# Side-chain swaps in a minibinder for TusB

The target is the sulfurtransferase complex subunit TusB from *Bowmanella denitrificans*.

Target sequence: MILHLLRSSPFTTLDIGQSLALMDQDDGLLLMQDAVYAIQGQGQSWFEQLQQRQGIYILKEDMQARGLSHCPGFIEQVDYSKFVTLTLTFDQVVTW

Starting minibinder sequence: SRRRRQRYQRFFLRAALRAIEAGNPLAPLLADIAVGIPDPDDEMIEDMSEIADEIERNGTLSPASEEKLRELHRRYRRENQ

Modelled complex:
């Protein structure tokens, strides 16, 4: 089980599509830094792919710093403490 | 190597969790380095390991170790921009 950490906006990089292509069924994906803008991606093909998965997380602190308050229900919001715990729950962490 | 980096990364993340539990406000700096640095050199690994050991032993950091962690974080940010 791998936790994929995305840090760049899905509107400026290809990282989210590339990470989704490499993810196994039981892998997780965590949106942090500018990747939190993914919640505004309704209509994008990668957004539809996210909706079909479990284990999609978003760092609450990075949302708040950017003024984002509305998170889709399929994405689990985690604070910094839960983020660190989550990284230790998976076998590996891959940072994009 | 990837395996070596993964071992140190997990060690540093465990220390960050311990620091969070102890209420240390510098835990984010430790975790930021742990997840963000692609290939730390031996000096960085040694310095971070000493900080992680102090946290594991004491739950807290001395003021000198806090300043060292801030210095390591500034170096990490400078080198990984």
């Amino acid at each position: 089980m791998i936790l994929h950490l995305l840090r760049s906006s899905p509107f400026t990089t290809l990282d989210i599509g590339q990470s989704l292509a490499l993810m196994d069924q039981d892998d997780g994906l965590l949106l942090m830094q500018d990747a939190v803008y993914a919640i505004q991606g309704q209509g994008q093909s990668w957004f539809e792919q996210l909706q079909q998965r479990q284990g999609i997380y978003i760092l609450k602190e990075d949302m708040q710093a950017r003024g984002l308050s509305h998170c889709p229900g399929f994405i689990e919001q985690v604070d910094y403490s839960k983020f660190v715990t989550l990284t230790l729950t998976f076998d590996q962490v891959v940072t994009w | 190597s990837r395996r070596r980096r993964q071992r140190y990364q997990r060690f540093f993340l465990r220390a960050a969790l311990r620091a969070i539990e102890a209420g240390n406000p510098l835990a984010p700096l430790l975790a930021d380095i742990a997840v963000g640095i692609p290939d730390p050199d031996d000096e960085m690994i040694e310095d971070m390991s000493e900080i992680a050991d102090e946290i594991e032993r004491n739950g807290t950091l001395s003021p000198a170790s806090e300043e060292k962690l801030r210095e390591l974080h500034r170096r990490y940010r400078r080198e990984n921009q």

All structures and binding effects here are computed rather than measured, and the predictions may be mistaken.

## Candidate 1

The first swap is valine in place of Met48, a residue of the binder's third helix that makes no lasting contact with the target. The predicted call: worse than the starting design, which remains the current lead.

Val48 is also clear of the target, so contacts do not explain the result. Valine branches close to the backbone and may suit this helix less well than methionine.

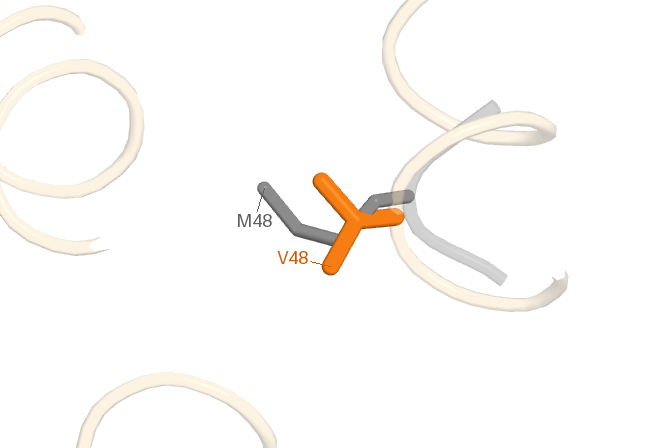
Valine in place of Met48, with the old side chain gray and the new one orange; target residues, blue in these close-ups, are too distant to appear. Only one of the repeated predictions is pictured each time, with dashes for its possible hydrogen bonds; only those that persist from model to model count as bonds in the text.

## Candidate 2

Leucine goes in place of Glu56, also in the third helix and away from the target. This binder is a stronger predicted hit and becomes the current lead.

Leu56 makes no steady target contact either. Leucine is a good helix former and might steady the binder's fold, but the interface offers no explanation.

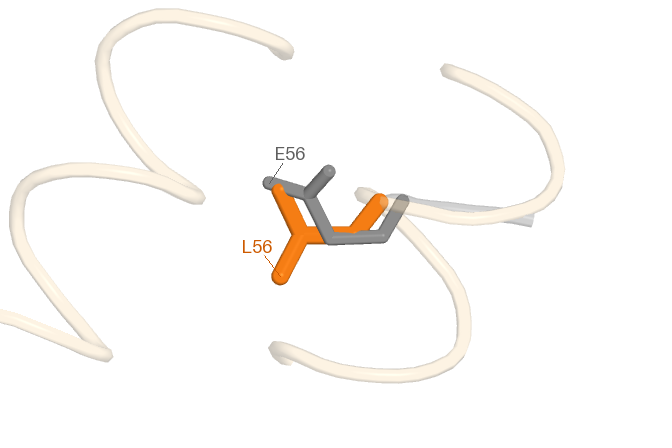
Leucine in place of Glu56, with no target residue in range.

## Candidate 3

Consider lysine in place of Gly36, which lies in the binder's second helix and just grazes the target's Arg7. Relative to the current lead, predicted affinity falls sharply.

No reliable bound arrangement emerges. A long side chain may not fit where glycine sat, and its positive charge could repel Arg7.

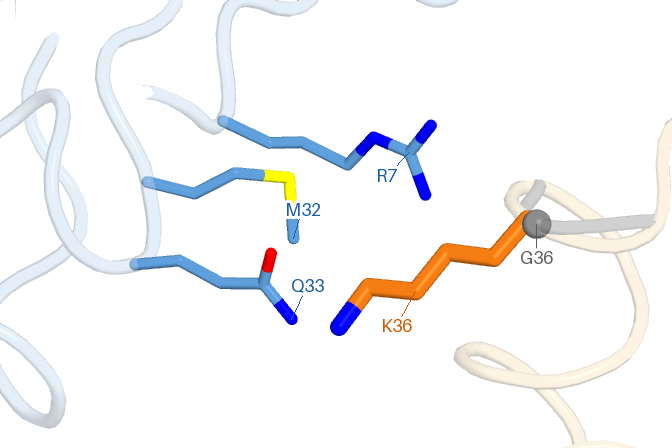
Lysine in place of Gly36, with the target's Arg7, Met32 and Gln33.

## Candidate 4

Three swaps arrive together in the binder's first helix: tryptophan in place of Gln9, phenylalanine in place of Arg10 and tryptophan in place of Leu13. Gln9 brushes the target's Val93, while Leu13 rests against Thr87 and Leu88. Arg10 lies along Leu88 and hydrogen-bonds to the backbone of the target's Leu88 and Phe90. The predicted binding call is a large loss.

The binder can no longer be placed with confidence. Phenylalanine cannot make arginine's hydrogen bonds, and the bulky rings may crowd the interface, but no single swap can be blamed.

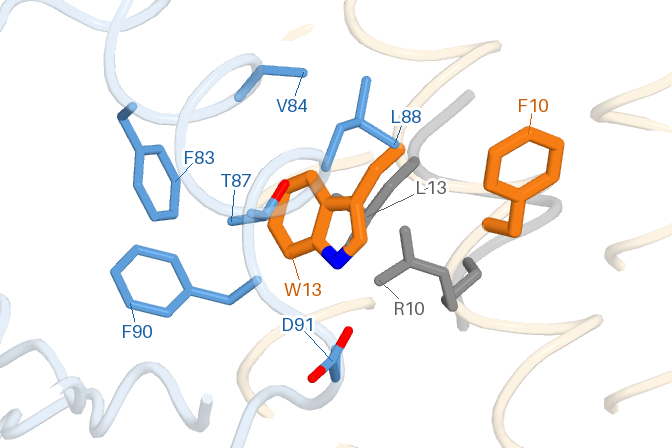
Tryptophan in place of Leu13 and phenylalanine in place of Arg10, with the target's Phe83, Val84, Thr87, Leu88, Phe90 and Asp91.

## Candidate 5

Asparagine goes in place of Arg10 alone, changing the side chain that reaches the target backbone at Leu88 and Phe90. Following this swap, the binder is expected to bind far less tightly than the current lead.

Its position on the target becomes uncertain. Asparagine can donate hydrogen bonds, but it is probably too short to reach that backbone or cover Leu88. Polarity alone seems insufficient here.

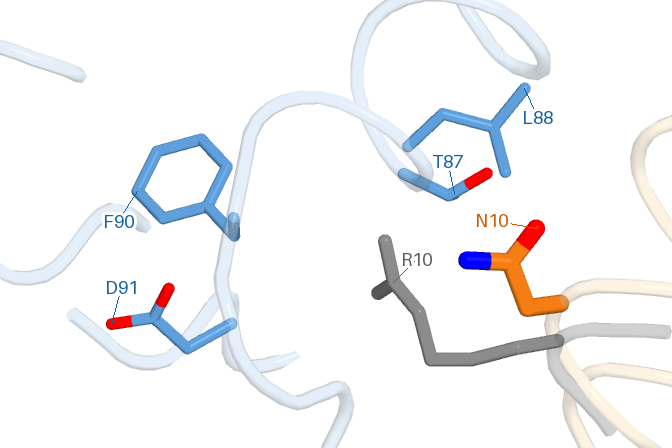
Asparagine in place of Arg10, with the target's Thr87, Leu88, Phe90 and Asp91.

## Candidate 6

This candidate has phenylalanine in place of Leu13, the first-helix residue that leans on the target's Thr87 and Leu88. The computed call: better, making it the current lead.

Phe13 keeps those neighbors and also reaches the target's Phe83. Elsewhere, the binder's Gln9 settles against Val93 and hydrogen-bonds to Thr95, its Val35 meets Met32, and its Gln6 leaves Gln92. The larger nonpolar ring probably fills this hydrophobic patch more completely and helps seat the surrounding residues.

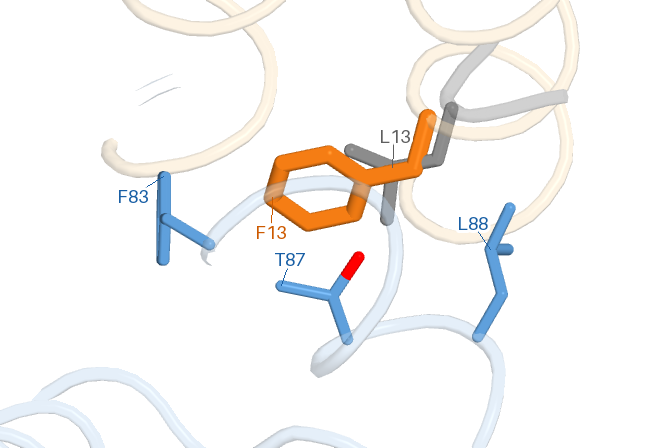
Phenylalanine in place of Leu13, with the target's Phe83, Thr87 and Leu88.

## Candidate 7

Glutamate goes in place of Asp32, a second-helix binder residue in glancing contact with the target's Gln33 and Tyr80. The resulting binder is a much weaker predicted hit than the current lead.

There is no dependable model of the complex. The charge is unchanged, so side-chain length may matter, although such faint contacts hardly explain so large an effect.

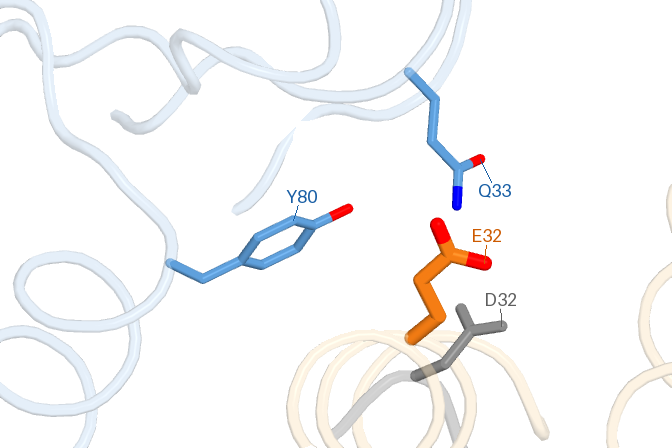
Glutamate in place of Asp32, with the target's Gln33 and Tyr80.

## Candidate 8

Consider arginine in place of Ile20, which sits in the binder's first helix against the target's Ser81 and Val84. Predicted affinity drops far below that of the current lead.

No convincing docked structure results. Isoleucine offers Val84 a compact, greasy surface, whereas arginine probably brings a charge that is costly to shield from water.

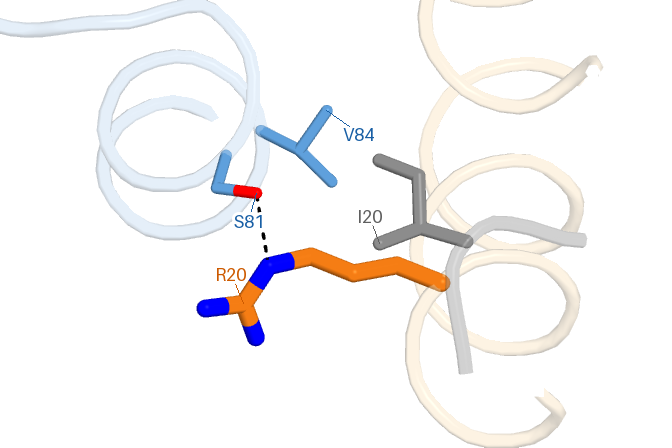
Arginine in place of Ile20, with the target's Ser81 and Val84.

## Candidate 9

Tyrosine goes in place of Ala16, a first-helix binder residue that only skims the target's Val84. The computed binding call is a heavy loss.

The variant has no trustworthy placement. Alanine's light contact may reflect a narrow gap between the binder's helix and the target's, too narrow for an aromatic ring.

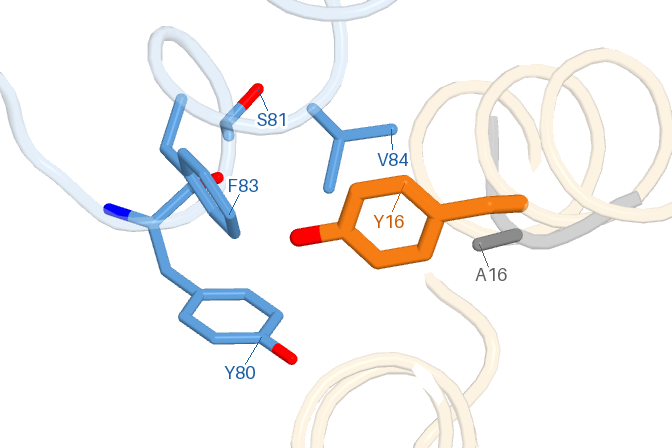
Tyrosine in place of Ala16, overlaid on the earlier design's pose, with the target's Tyr80, Ser81, Phe83 and Val84.

## Candidate 10

Asparagine goes in place of Gln9, which in the current lead lies against the target's Val93 and hydrogen-bonds to Thr95. With this swap, the binder is predicted to hold the target much less tightly.

The bound geometry is left unresolved. Asparagine carries the same amide on a chain one carbon shorter, so it likely falls short of this target strand.

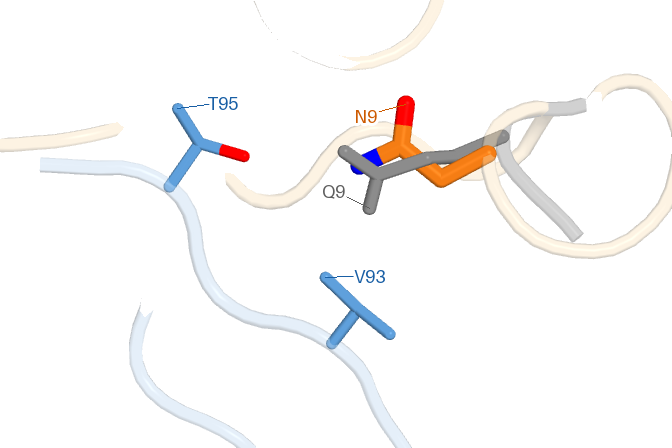
Asparagine in place of Gln9, with the target's Val93 and Thr95.

## Candidate 11

Here lysine stands in place of Ile20, the binder's contact with the target's Ser81 and Val84. The predicted call: far worse than the current lead.

As with arginine, no secure binding mode appears. Both results suggest that a long, positively charged side chain is a poor substitute for nonpolar packing beside Val84.

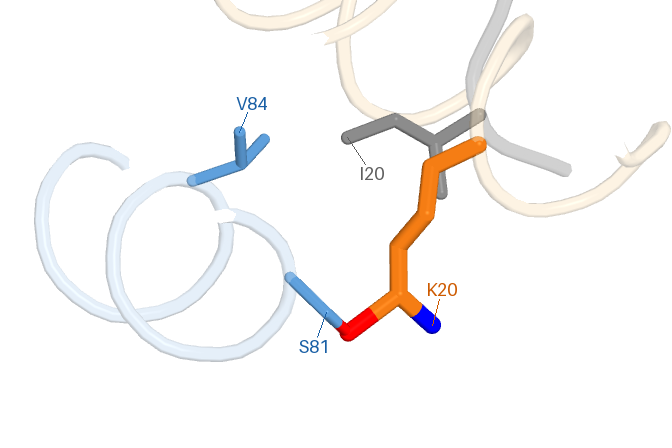
Lysine in place of Ile20, with the target's Ser81 and Val84.

## Candidate 12

This candidate combines lysine in place of Arg10, arginine in place of Pro28 and glutamate in place of Ala31. Arg10 bonds to the target backbone at Leu88 and Phe90. In the binder's second helix, Pro28 and Ala31 both rest against the target's Tyr80, which also hydrogen-bonds to the Pro28 backbone. This binder is a far weaker predicted hit than the current lead.

It cannot be docked reliably. Lysine lacks arginine's broad hydrogen-bonding head, and large charged residues may spoil the fit around Tyr80, but these effects cannot be separated.

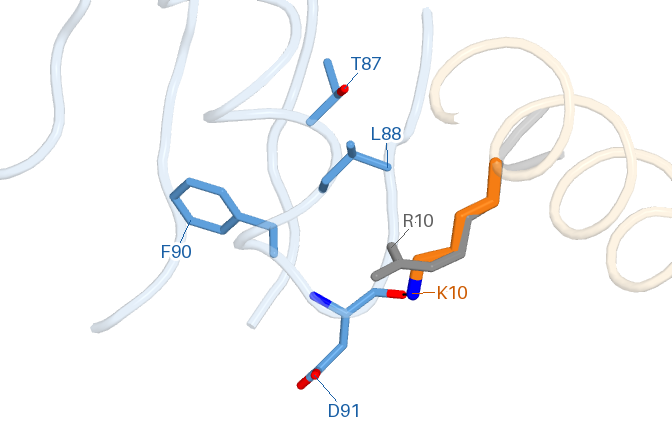
Lysine in place of Arg10, with the target's Thr87, Leu88, Phe90 and Asp91.

## Candidate 13

Consider isoleucine in place of Leu30, a second-helix binder residue with no consistent target contact. Predicted affinity rises, and this becomes the current lead.

Ile30 stays off the target too, though the binder's Gln6 regains its contact with the target's Gln92. A small shift in the binder's internal packing could be responsible, but the link is uncertain.

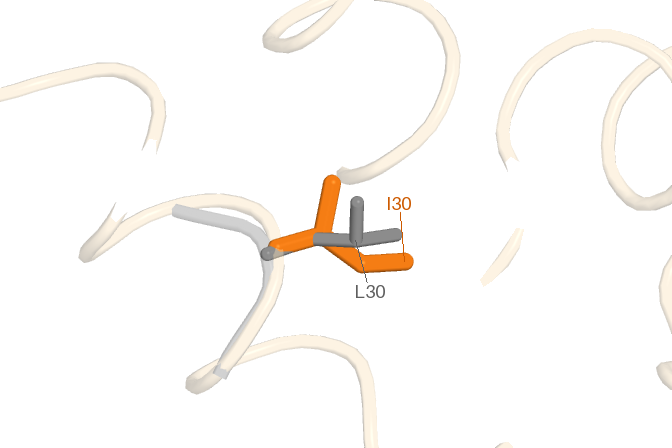
Isoleucine in place of Leu30, with no target residue close enough to show.

## Candidate 14

Serine goes in place of the binder's Asp32, which now just brushes the target's Tyr80. The predicted binding call is a steep loss against the current lead.

No credible bound structure is found. Since both a longer acid and a smaller neutral residue fare badly, aspartate's particular combination of size and charge may matter. The contacts do not reveal why.

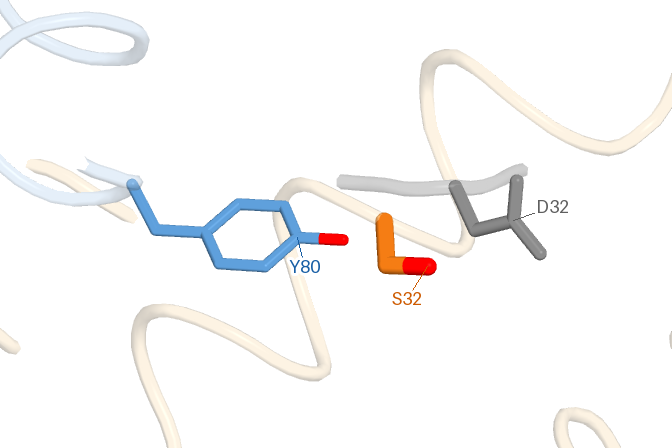
Serine in place of Asp32, with the target's Tyr80.

## Candidate 15

Glutamine goes in place of Gly36, the binder residue at the fringe of the target's Arg7. Following this swap, the binder is expected to bind less tightly than the current lead.

Gln36 does form a hydrogen bond to Arg7, a reminder that an added contact need not improve a design. Together with the larger loss for lysine, this suggests that a long side chain is awkward here and a positive charge adds to the cost.

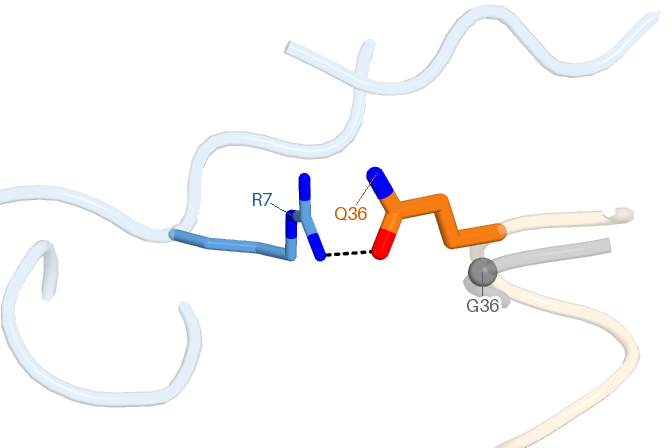
Glutamine in place of Gly36, with the target's Arg7.

## Candidate 16

The swaps are glutamate in place of Asp39 in the binder's second helix, plus glutamate in place of Asp42 and threonine in place of Ser49 in its third. None of the original residues is in steady contact with the target. The computed call: worse than the current lead.

The replacements do not engage the target either, so contacts neither explain the loss nor single out a swap.

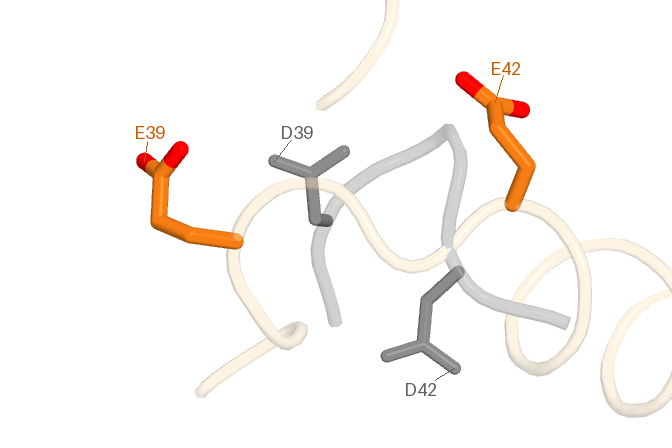
Glutamate in place of both Asp39 and Asp42, with no target residue near enough to draw.

## Candidate 17

Glutamate in place of Asp39 now comes with leucine in place of Pro40, in the adjoining loop, and glutamine in place of Glu71, in the fourth helix. None of these binder residues has a lasting target contact beforehand. This binder is a stronger predicted hit and becomes the current lead, with all three swaps carried forward.

Glu39 forms a salt bridge with the target's Arg7, while Leu40 and Gln71 stay off the target. The binder's Pro38 comes to rest against Thr95, and its Gln6 loses both hydrogen bonding and packing with Gln92. Glu39 made no such bridge in candidate 16, so removing the rigid proline may let it turn toward Arg7. The credit still belongs to the group.

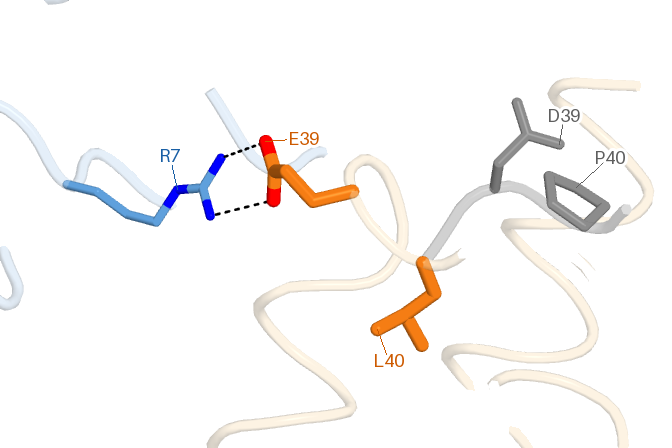
Glutamate in place of Asp39 and leucine in place of Pro40, with the old binder overlaid on the new pose beside the target's Arg7.

## Candidate 18

Consider lysine in place of Ala16, which in the current lead sits against the target's Val84. Predicted affinity is greatly lowered.

The complex again lacks a reliable model. Lysine and tyrosine differ in chemistry but both dwarf alanine, which points to limited room as the likely problem.

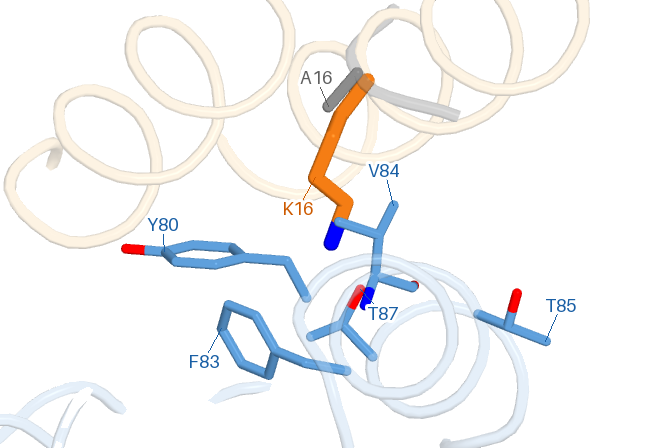
Lysine in place of Ala16, overlaid on the earlier design's pose, with the target's Tyr80, Phe83, Val84, Thr85 and Thr87.

## Candidate 19

Tyrosine goes in place of Phe13, the binder ring nestled among the target's Phe83, Thr87 and Leu88. The predicted binding call is a large loss against the current lead.

Tyr13 keeps these contacts and even adds Val93, so lost packing is not the evident cause. Its hydroxyl probably enters a nonpolar space, giving up water without finding a hydrogen-bond partner.

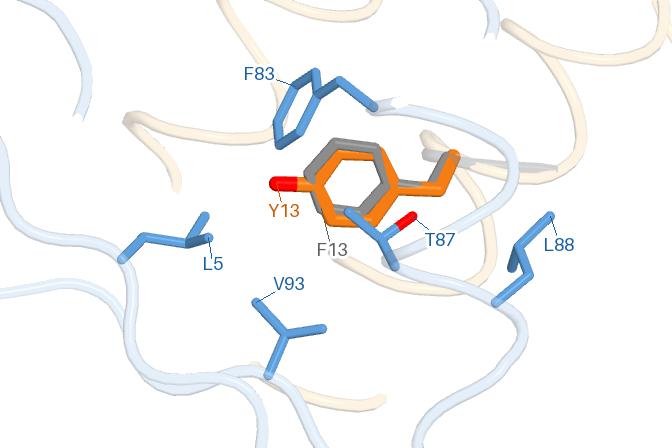
Tyrosine in place of Phe13, with the target's Leu5, Phe83, Thr87, Leu88 and Val93.

## What TusB wants from a binder

The best design overall is candidate 17, which carries Phe13, Ile30, Glu39, Leu40, Leu56 and Gln71. It is predicted to bind far better than the starting design, with a confidently modelled interface.

Final sequence: SRRRRQRYQRFFFRAALRAIEAGNPLAPLIADIAVGIPELDDEMIEDMSEIADEILRNGTLSPASEEKLRQLHRRYRRENQ

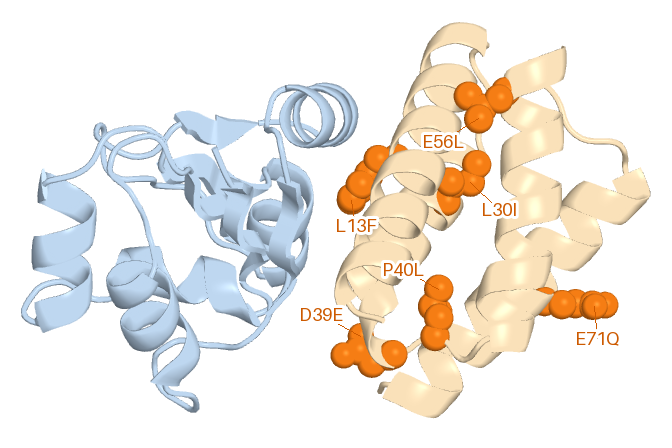
The final complex, with the target pale blue, the binder pale orange and side chains that differ from the start as orange spheres.

The predictions favor close nonpolar packing along the target helix spanning Tyr80 to Leu88. The binder does best with phenylalanine at position 13, small alanine at 16 and isoleucine at 20. Its Arg14 and Leu17 also cover the target's Leu88, and its Ala31 meets Tyr80. Its Val35 contacts the target's Leu5, Arg7, Met32 and Phe83, and makes a backbone hydrogen bond to Thr95. These four binder positions were never tested individually.

Around that core, the predictions favor polar side chains with enough reach: the binder's Gln9 for Thr95, and its Arg10 for the backbone of Leu88 and Phe90. Glu39 pairs with the target's Arg7 in the design that also has Leu40 and Gln71. Asp32 and Gly36 are best retained despite their faint contacts, and positions off the interface can matter too, as Ile30, Met48 and Leu56 suggest.

In the binder, the predictions argue against a hydroxyl on the ring at 13, bulk at 16, positive charge at 20, long side chains at 36 and shorter ones at 9 or 10.